Editing an antibody Fv against UPF0235 protein KDK74_05485

The target was UPF0235 protein KDK74_05485 from Opitutaceae.

Target sequence: MNSCLITIKAVPNAARSEIIGWMGDVLKVRLKAPPVDGKANAELCRFLAATLGLPKSAVTLATGGSSREKRVRIEDLTLDEVHRQITRP

Starting heavy (HC) and light (LC) variable domains, each numbered sequentially: VH: EVQLQESGPGLVKPSETLSLTCTVSGFSLSRYWVSWVRQPPGKGLEWLGVMLGSGKTDYNSVFKSRLTISKDNSKNQVSLKLSSVTAADTAVYYCARTDLSIRAFDYWGQGTLVTVSS VL: DIVLTQSPDSLAVSLGERATINCRASESGSSNLPNTFHWFQQKPGQPPKLLIYRASTRQSGIPDRFSGSGSRTDFTLTISSLQAEDVAVYYCHQQYLDSSTFGGGTKVEIK

Predicted starting complex, target first:
């Protein structure tokens, strides 16, 4: 089954997209995309899907399109599974 | 106990739509992904697309304009439609399950040959 | 798309000898590539069969003569002592976003 929602703090205009780390249940992410919400939002979803080894459609923006704080829906993984796969490197 | 079975017409005319059904048992389509993969005779394997447990889909970009994958959870069926076929679409068509814990195609149907011929 | 290049295209190995199949990805994608990289066996008239998942983990029921290794872009399937029933075509496979691709296959035969 189940999808989960992840709260993301996004930092746009980075040299590359990368995980900064977890602050509690909030995931901080740098994004290689300009701070135009459409482009940063698309890169966030692409980057998280790539990081989790998921197809593009498994990661979608739920809320926060114009905000640095965003909610992202991850299909077919639990929150615990997402935490396990996105551990600090 | 986990099984997948492809079914549909073995012969399709050029320019028409190829339609196949994958009937599954032993698992829930709401909890597993099902992909379609094809193999032209004497050639390698080619992924077409995936149906996620949620009902969302992703497609191989080469086929995206002609391809629709859908499912009916109550009938345990995942369907494939490929429009505007040519002889290049002649292949054995497989459906395959993805186990999310391993991200691999752990069960496959036995495949069905579809020939595109006038 | 990530292109998987297998080598060799075909391989003839004496019974009981080691068979080694290589697969190189055109790019690493993300650091997660080994977790979405797999090996399959296909015999004539049959669907592919999962052998190794996540680069190095044997699927249930697969004999321990099969092993997988590798990281980043370079992966290897090894059959430590080839048996007659191992005659087949072997495919590597990876998934990265909407790129789900197979290698071209390696045909393994008894010498």
């Amino acid at each position: 089954m189940n999808s989960c929602l992840i709260t993301i703090k996004a930092v746009p205009n980075a040299a590359r997209s990368e995980i900064i780390g977890w602050m509690g249940d909030v995931l901080k992410v740098r994004l290689k995309a300009p701070p135009v919400d459409g482009k940063a939002n698309a890169e966030l979803c692409r980057f998280l899907a790539a990081t989790l080894g998921l197809p593009k459609s498994a990661v979608t923006l739920a809320t926060g399109g114009s905000s640095r704080e965003k909610r992202v829906r991850i299909e077919d993984l639990t929150l615990d599974e997402v935490h396990r796969q996105i551990t600090r490197p | 106990e986990v099984q997948l079975q492809e079914s549909g017409p073995g012969l399709v005319k050029p320019s028409e739509t190829l339609s196949l059904t994958c009937t599954v048992s032993g698992f829930s389509l709401s909890r597993y992904w099902v992909s379609w993969v094809r193999q032209p005779p004497g050639k390698g394997l080619e992924w077409l697309g995936v149906m996620l447990g949620s009902g969302k889909t992703d497609y191989n970009s080469v086929f995206k304009s002609r391809l629709t994958i859908s499912k009916d959870n109550s009938k345990n069926q995942v369907s494939l439609k490929l429009s505007s076929v040519t002889a290049a679409d002649t292949a054995v068509y497989y459906c395959a399950r993805t186990d999310l814990s391993i991200r691999a195609f752990d069960y496959w149907g036995q495949g069905t040959l579809v020939t595109v011929s006038s | 798309d990530i292109v998987l290049t297998q080598s060799p295209d075909s391989l003839a190995v004496s019974l009981g000898e080691r068979a080694t199949i290589n697969c190189r990805a055109s790019e690493s994608g993300s650091s997660n590539l080994p977790n979405t990289f797999h090996w399959f066996q296909q015999k004539p008239g049959q669907p592919p069969k999962l052998l190794i998942y996540r680069a190095s983990t044997r699927q249930s029921g697969i004999p321990d003569r099969f092993s997988g290794s590798g990281s980043r872009t370079d992966f290897t399937l090894t059959i430590s002592s080839l048996q007659a029933e191992d005659v087949a075509v072997y495919y590597c496979h990876q998934q990265y976003l909407d790129s789900s691709t197979f290698g071209g296959g390696t045909k393994v035969e008894i010498k």

Nothing here was measured; every structure and outcome is a computed prediction.

The predicted verdict on HC Ser54Arg+Lys56Ser was detrimental. In CDR-H2, HC Lys56 had lain against target Ser57 and formed a salt bridge with Glu75, whereas serine hardly reached either. HC Arg54 made a backbone hydrogen bond to Glu75 but brought its charge close to target Arg73. Both the lost bridge and the repulsion may have counted, and the starting design remained the running best.

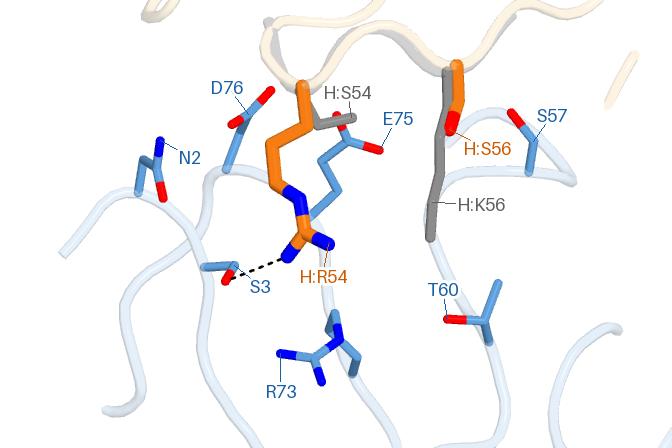
HC Ser54Arg+Lys56Ser near target Ser57, Arg73 and Glu75, with old side chains gray, new ones orange and target residues blue. Throughout, dashed lines are the polar contacts of just the one model drawn; the description keeps to bonds found in a majority of the models.

One would expect HC Ser30Thr + LC Asn32Asp to bind more tightly than the running best. HC position 30 only grazed target Met1 either way. In CDR-L1, Asp32 gave up the asparagine's hydrogen bond to the target Thr51 backbone, and LC Ser30 and Thr36 also lost contacts. HC Ser54 gained a backbone hydrogen bond to target Asp76, but the contacts do not readily explain the net gain. Both edits were carried forward.

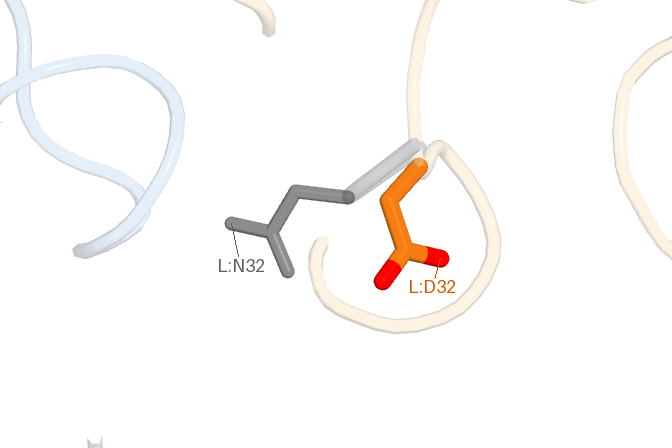
LC Asn32Asp, with the old binder laid onto the new pose and no target residue close enough to draw.

HC Arg31Lys+Trp33His+Gly53Asp+Leu100Ala was likely a large setback. The complex could not be modelled with confidence, so only the old contacts offer clues. HC Trp33 had covered target Leu54 and Pro55 and hydrogen-bonded to Asp76, which also met the HC Gly53 backbone and Leu100; HC Arg31 only brushed Asn2. Shrinking two hydrophobic side chains while placing an acid beside Asp76 plausibly undid this patch.

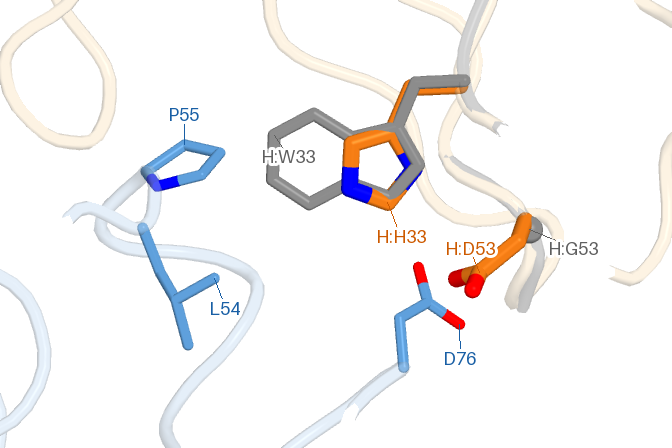
HC Trp33His+Gly53Asp laid onto the earlier pose, beside target Leu54, Pro55 and Asp76.

Under LC Leu97Val+Asp98Arg, predicted binding was much worse, and no reliable pose emerged. In CDR-L3, Leu97 had rested on target Arg46, Ala49, Ala50 and Lys56, while Asp98 paired with Lys56. Valine has less reach along that helical surface, and arginine would face a like charge, so either could have been responsible.

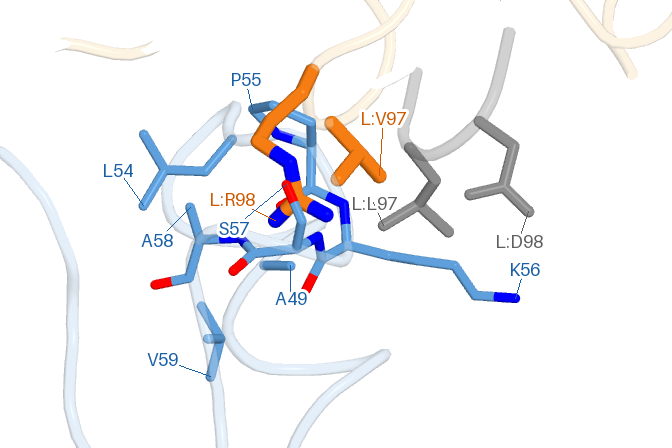
LC Leu97Val+Asp98Arg laid onto the earlier pose, near target Ala49, Pro55 and Lys56.

For HC Ser54Asn + LC Leu97Ile, the computed verdict was strongly detrimental. HC Ser54 had sat against target Glu75 with its backbone bonded to Asp76, and the variant gave no dependable structure. Isoleucine is as hydrophobic as leucine but branches nearer the backbone, which may have fitted target Ala49 and Ala50 poorly, although the asparagine could equally be at fault.

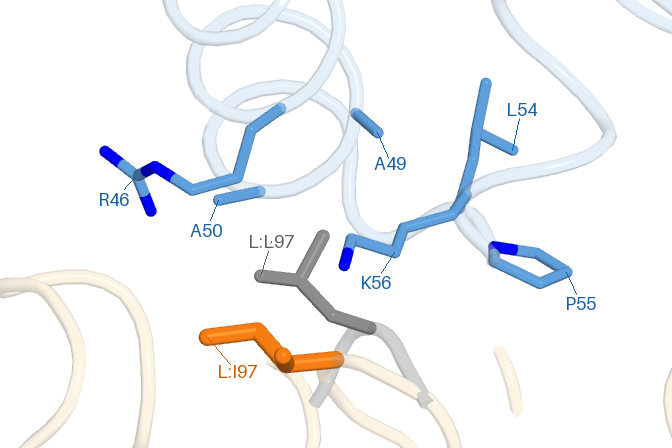
LC Leu97Ile laid onto the earlier pose, among target Arg46, Ala49, Ala50 and Lys56.

HC Leu52Trp+Gly53Leu+Lys56Asp + LC Asp98Ser would be expected to bind far more weakly. Its placement was uncertain. The edits added bulk where HC Leu52 met target Pro55 and Ala58 and where HC Gly53 approached Asp76. They also removed both salt bridges, HC Lys56 to target Glu75 and LC Asp98 to target Lys56, turning the first into a potential repulsion.

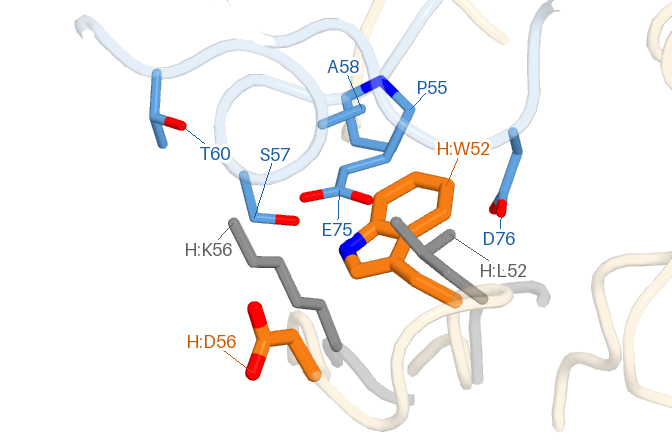
HC Leu52Trp+Lys56Asp laid onto the earlier pose, near target Pro55, Ala58 and Glu75.

LC Thr36Gly+Asp98Gly was likely a setback. LC Thr36 had only skimmed target Gly53, so the more obvious loss was the packing and salt bridge between LC Asp98 and target Lys56. LC Gln95 gained a hydrogen bond to the target Gly53 backbone, but LC Arg54 came near the like charge of target Arg88. Two glycines may also have loosened the loops.

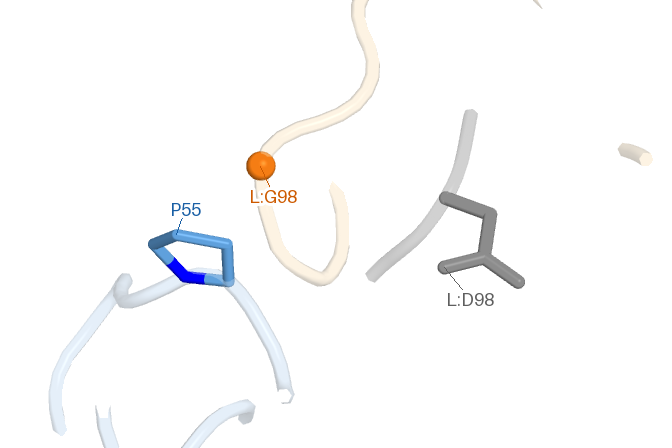
LC Asp98Gly beside target Pro55, with the old binder laid onto the new pose.

With HC Gly53Ala+Asp58Leu, modelled binding was better. HC Ala53 kept the backbone hydrogen bond to target Asp76. HC Asp58, which by now lacked its initial hydrogen bonds to target Lys56 and Ser57, had simply rested on Pro55, and leucine did the same. A hydrocarbon side chain probably suits that ring better than a carboxylate, though the two edits were not separated. HC Arg31 gained packing on target Asn2, while the LC Asp98 salt bridge and the HC Leu52 contact with Ala58 disappeared. This became the running best.

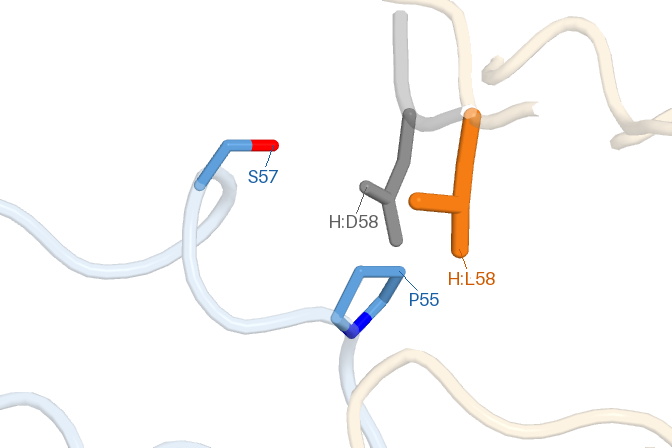
HC Asp58Leu beside target Pro55 and Ser57.

The prediction for HC Leu52Phe+Arg103Gln was strongly detrimental. HC Phe52 still lay on target Pro55, but HC Leu58 lost its contact there, perhaps crowded out by the ring. In CDR-H3, Arg103 had hydrogen-bonded to both the target Leu52 backbone and Gln85; the shorter glutamine kept the first bond and leaned on Gly53. HC Lys56 also lost its bond to the target Ser57 backbone.

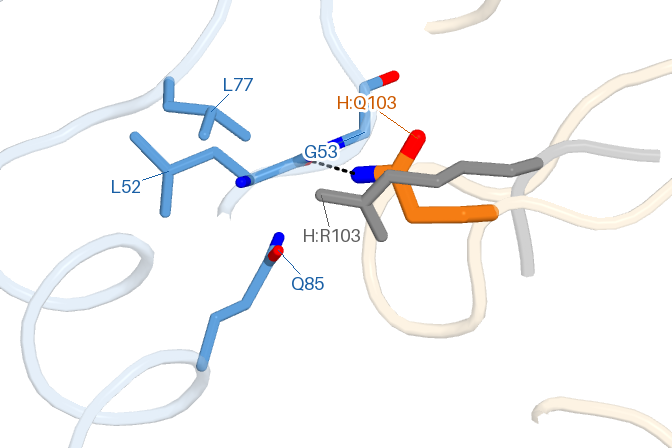
HC Arg103Gln among target Leu52, Gly53, Leu77 and Gln85.

One would expect LC Leu33Gly+Gln95Arg to bind about as tightly as the running best. LC Leu33 had no persistent contact, and glycine barely reached target Thr51. LC Arg95 replaced glancing contacts along target Gly53 to Pro55 with a hydrogen bond to the Gly53 backbone. Either that bond was worth little or the glycine offset it, and the pair was not kept.

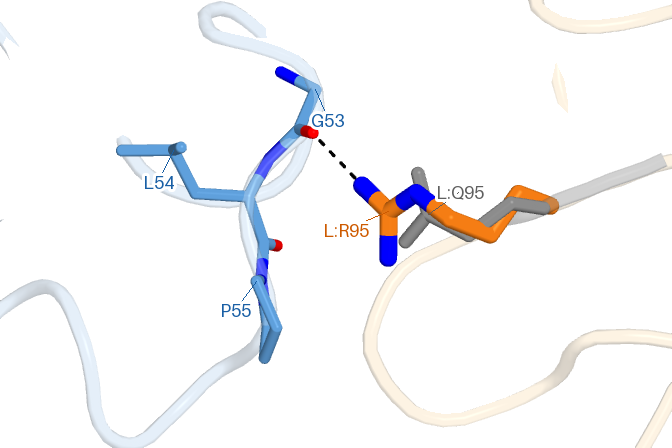
LC Gln95Arg beside target Gly53, Leu54 and Pro55.

HC Thr30Pro + LC Tyr96Phe was likely a wash. HC position 30 lost only a faint touch on target Met1 and Asn2. LC Phe96 sat on target Ala50 just as the tyrosine had, suggesting that the ring mattered more than its hydroxyl. The running best was unchanged.

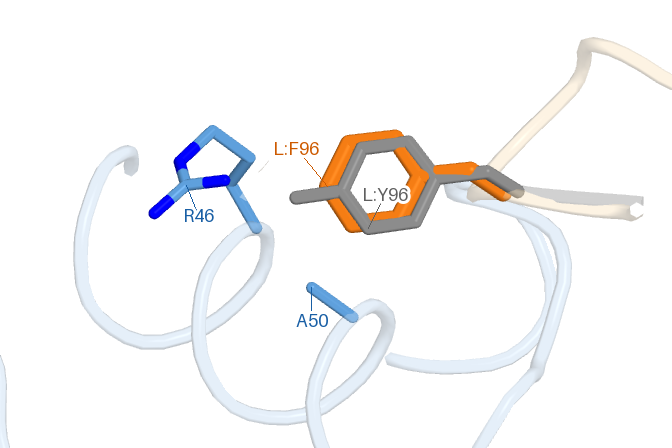
LC Tyr96Phe near target Arg46 and Ala50.

Under HC Ser101Gly + LC Pro34Ile+Thr36Ser+Gln95Arg, predicted binding was better. LC Arg95 again bonded to the target Gly53 backbone, while LC Ile34 and Ser36 made no lasting contact and HC Gly101 just grazed Gln85. HC Arg103 moved its backbone partner from target Leu52 to Thr51 and now packed against Leu52. Since Gln95Arg had brought no gain with a different companion, the other edits may have helped by reshaping the loops. All four were carried forward.

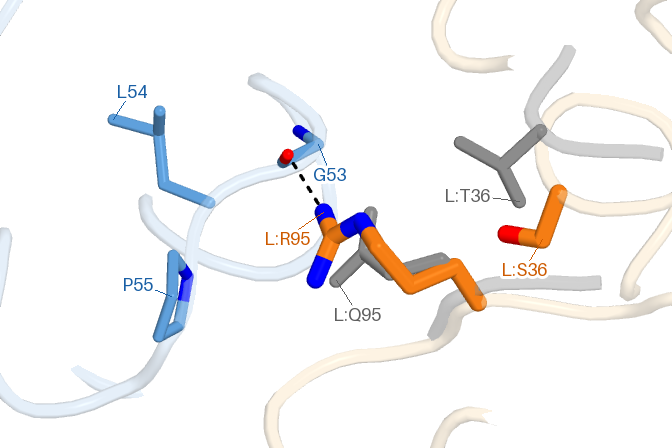
LC Gln95Arg+Thr36Ser near target Gly53, Leu54 and Pro55.

The computed verdict on HC Lys56Arg + LC Arg95Ser was detrimental. HC Arg56 traded the lysine's hydrogen bond to the target Ser57 backbone for a salt bridge with Glu75, while LC Ser95 lost hold of target Gly53. The new ion pair apparently did not repay two lost bonds to the target's main chain.

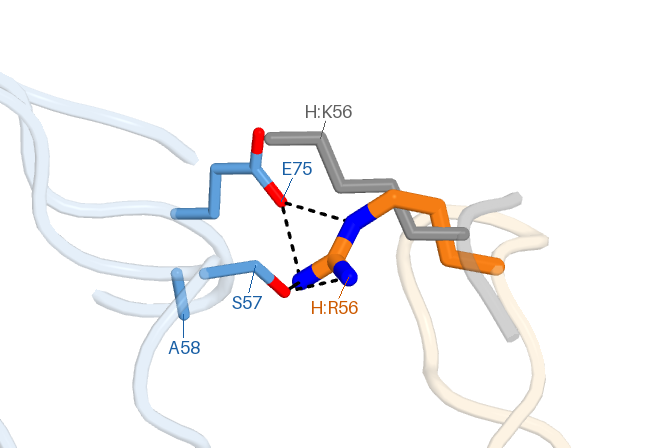
HC Lys56Arg near target Ser57, Ala58 and Glu75.

LC Leu97Ile+Asp98Thr would be expected to bind far more weakly than the running best. LC Ile97 kept target Ala49 and Ala50 but exchanged Lys56 for Gly53 and Leu54, and Thr98 lost the aspartate's packing and hydrogen bond to the Lys56 backbone. The Fv shifted, with HC Trp33 leaving target Pro55 and HC Lys56 leaving the Ser57 backbone, despite some new contacts at Asp76. The grip on target Lys56 may therefore help set the whole orientation.

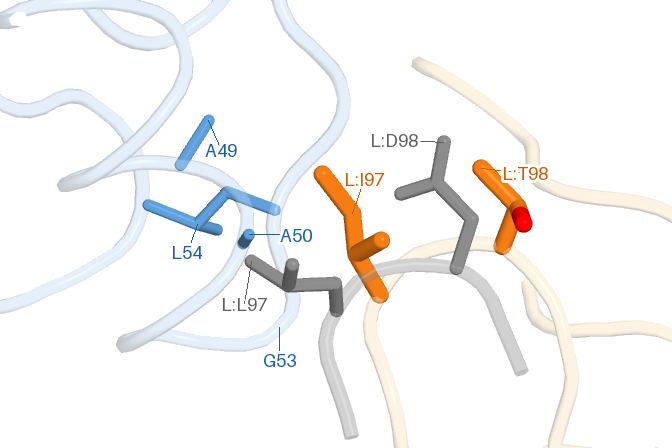
LC Leu97Ile+Asp98Thr near target Ala49, Ala50, Gly53 and Leu54, with the old binder laid onto the new pose.

HC Arg31Met + LC Tyr96Pro was likely a large setback, and yielded no trustworthy pose. HC Arg31 had been marginal, just touching target Asn2, whereas LC Tyr96 had covered Ala50 and hydrogen-bonded to Arg46. Proline is the likelier cause, since it removes the aromatic ring and constrains the CDR-L3 backbone.

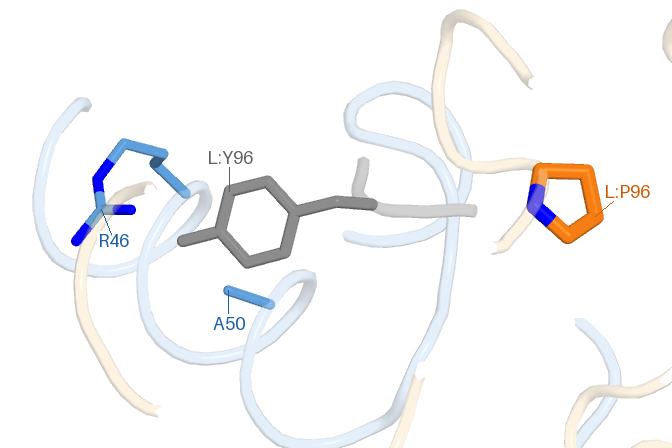
LC Tyr96Pro laid onto the earlier pose, near target Arg46 and Ala50.

With LC Arg95Asp+Leu97Phe, modelled binding was much worse. Aspartate could not donate the arginine's hydrogen bond to the target Gly53 backbone. LC Phe97 packed on target Ala50 and made a main-chain bond with it, but lost Ala49 and Lys56. The Fv shifted, again breaking the contacts of HC Trp33 with target Pro55 and HC Leu100 with Asp76.

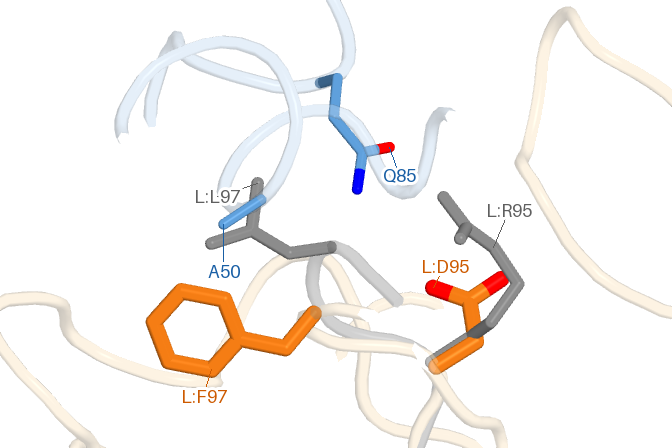
LC Leu97Phe+Arg95Asp with target Ala50 and Gln85, the old binder laid onto the new pose.

For HC Arg103His + LC Tyr96Asn, the predicted verdict was strongly detrimental. HC His103 held target Gln85 but no longer reached Thr51, Leu52 or Gly53. LC Asn96 lost the bond to target Arg46 and scarcely met Ala50. With both shorter side chains withdrawn from the end of the target helix, the pose moved, and HC Trp33 again came off Pro55.

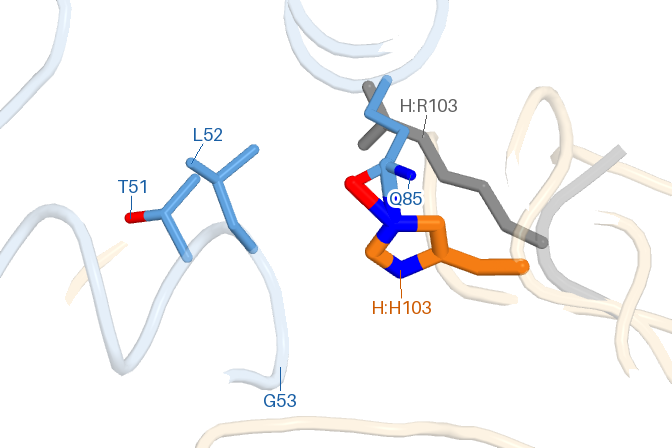
HC Arg103His near target Thr51, Leu52, Gly53 and Gln85, with the old binder laid onto the new pose.

The overall best design carried HC Ser30Thr+Gly53Ala+Asp58Leu+Ser101Gly + LC Asn32Asp+Pro34Ile+Thr36Ser+Gln95Arg. It had a confidently modelled interface and was predicted to bind far better than the start.

Final sequences: VH: EVQLQESGPGLVKPSETLSLTCTVSGFSLTRYWVSWVRQPPGKGLEWLGVMLASGKTLYNSVFKSRLTISKDNSKNQVSLKLSSVTAADTAVYYCARTDLGIRAFDYWGQGTLVTVSS VL: DIVLTQSPDSLAVSLGERATINCRASESGSSDLINSFHWFQQKPGQPPKLLIYRASTRQSGIPDRFSGSGSRTDFTLTISSLQAEDVAVYYCHQRYLDSSTFGGGTKVEIK

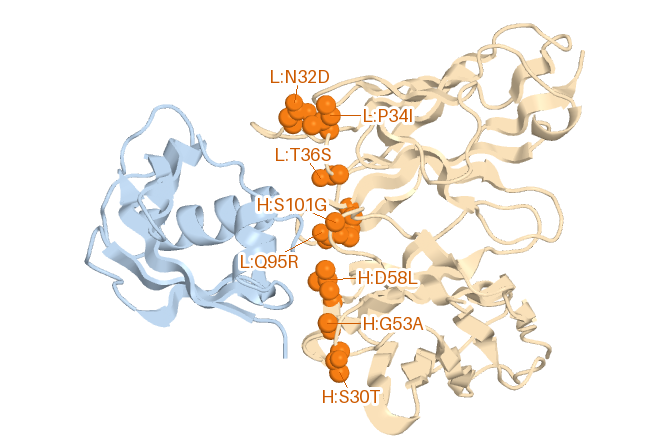
The final complex, with the target pale blue, the binder pale orange and side chains that differ from the start as orange spheres.

Because edits always came in groups, single-position preferences are inferences. The predictions favor hydrophobic cover for target Leu54 and Pro55, supplied by HC Trp33, with Leu52 and Leu58 joining it on the proline. They favor small residues at HC 53 and 54, whose backbones bond to target Asp76, with HC Leu100 alongside. Long hydrogen-bond donors suit the target's exposed main chain: HC Arg103 at Thr51, LC Arg95 at Gly53 and HC Lys56 at Ser57. Around target Ala49, Ala50 and Lys56, the preference is for an aromatic ring at LC 96, leucine at LC 97 and aspartate at LC 98.

The predictions weigh against shortening HC Trp33 or Arg103, adding bulk at HC 52, replacing LC Leu97 even conservatively, and placing like charges near target Lys56, Arg73, Glu75 or Asp76. Peripheral sites such as HC 30 and LC 33 appeared tolerant, and a new salt bridge did not by itself guarantee better predicted binding.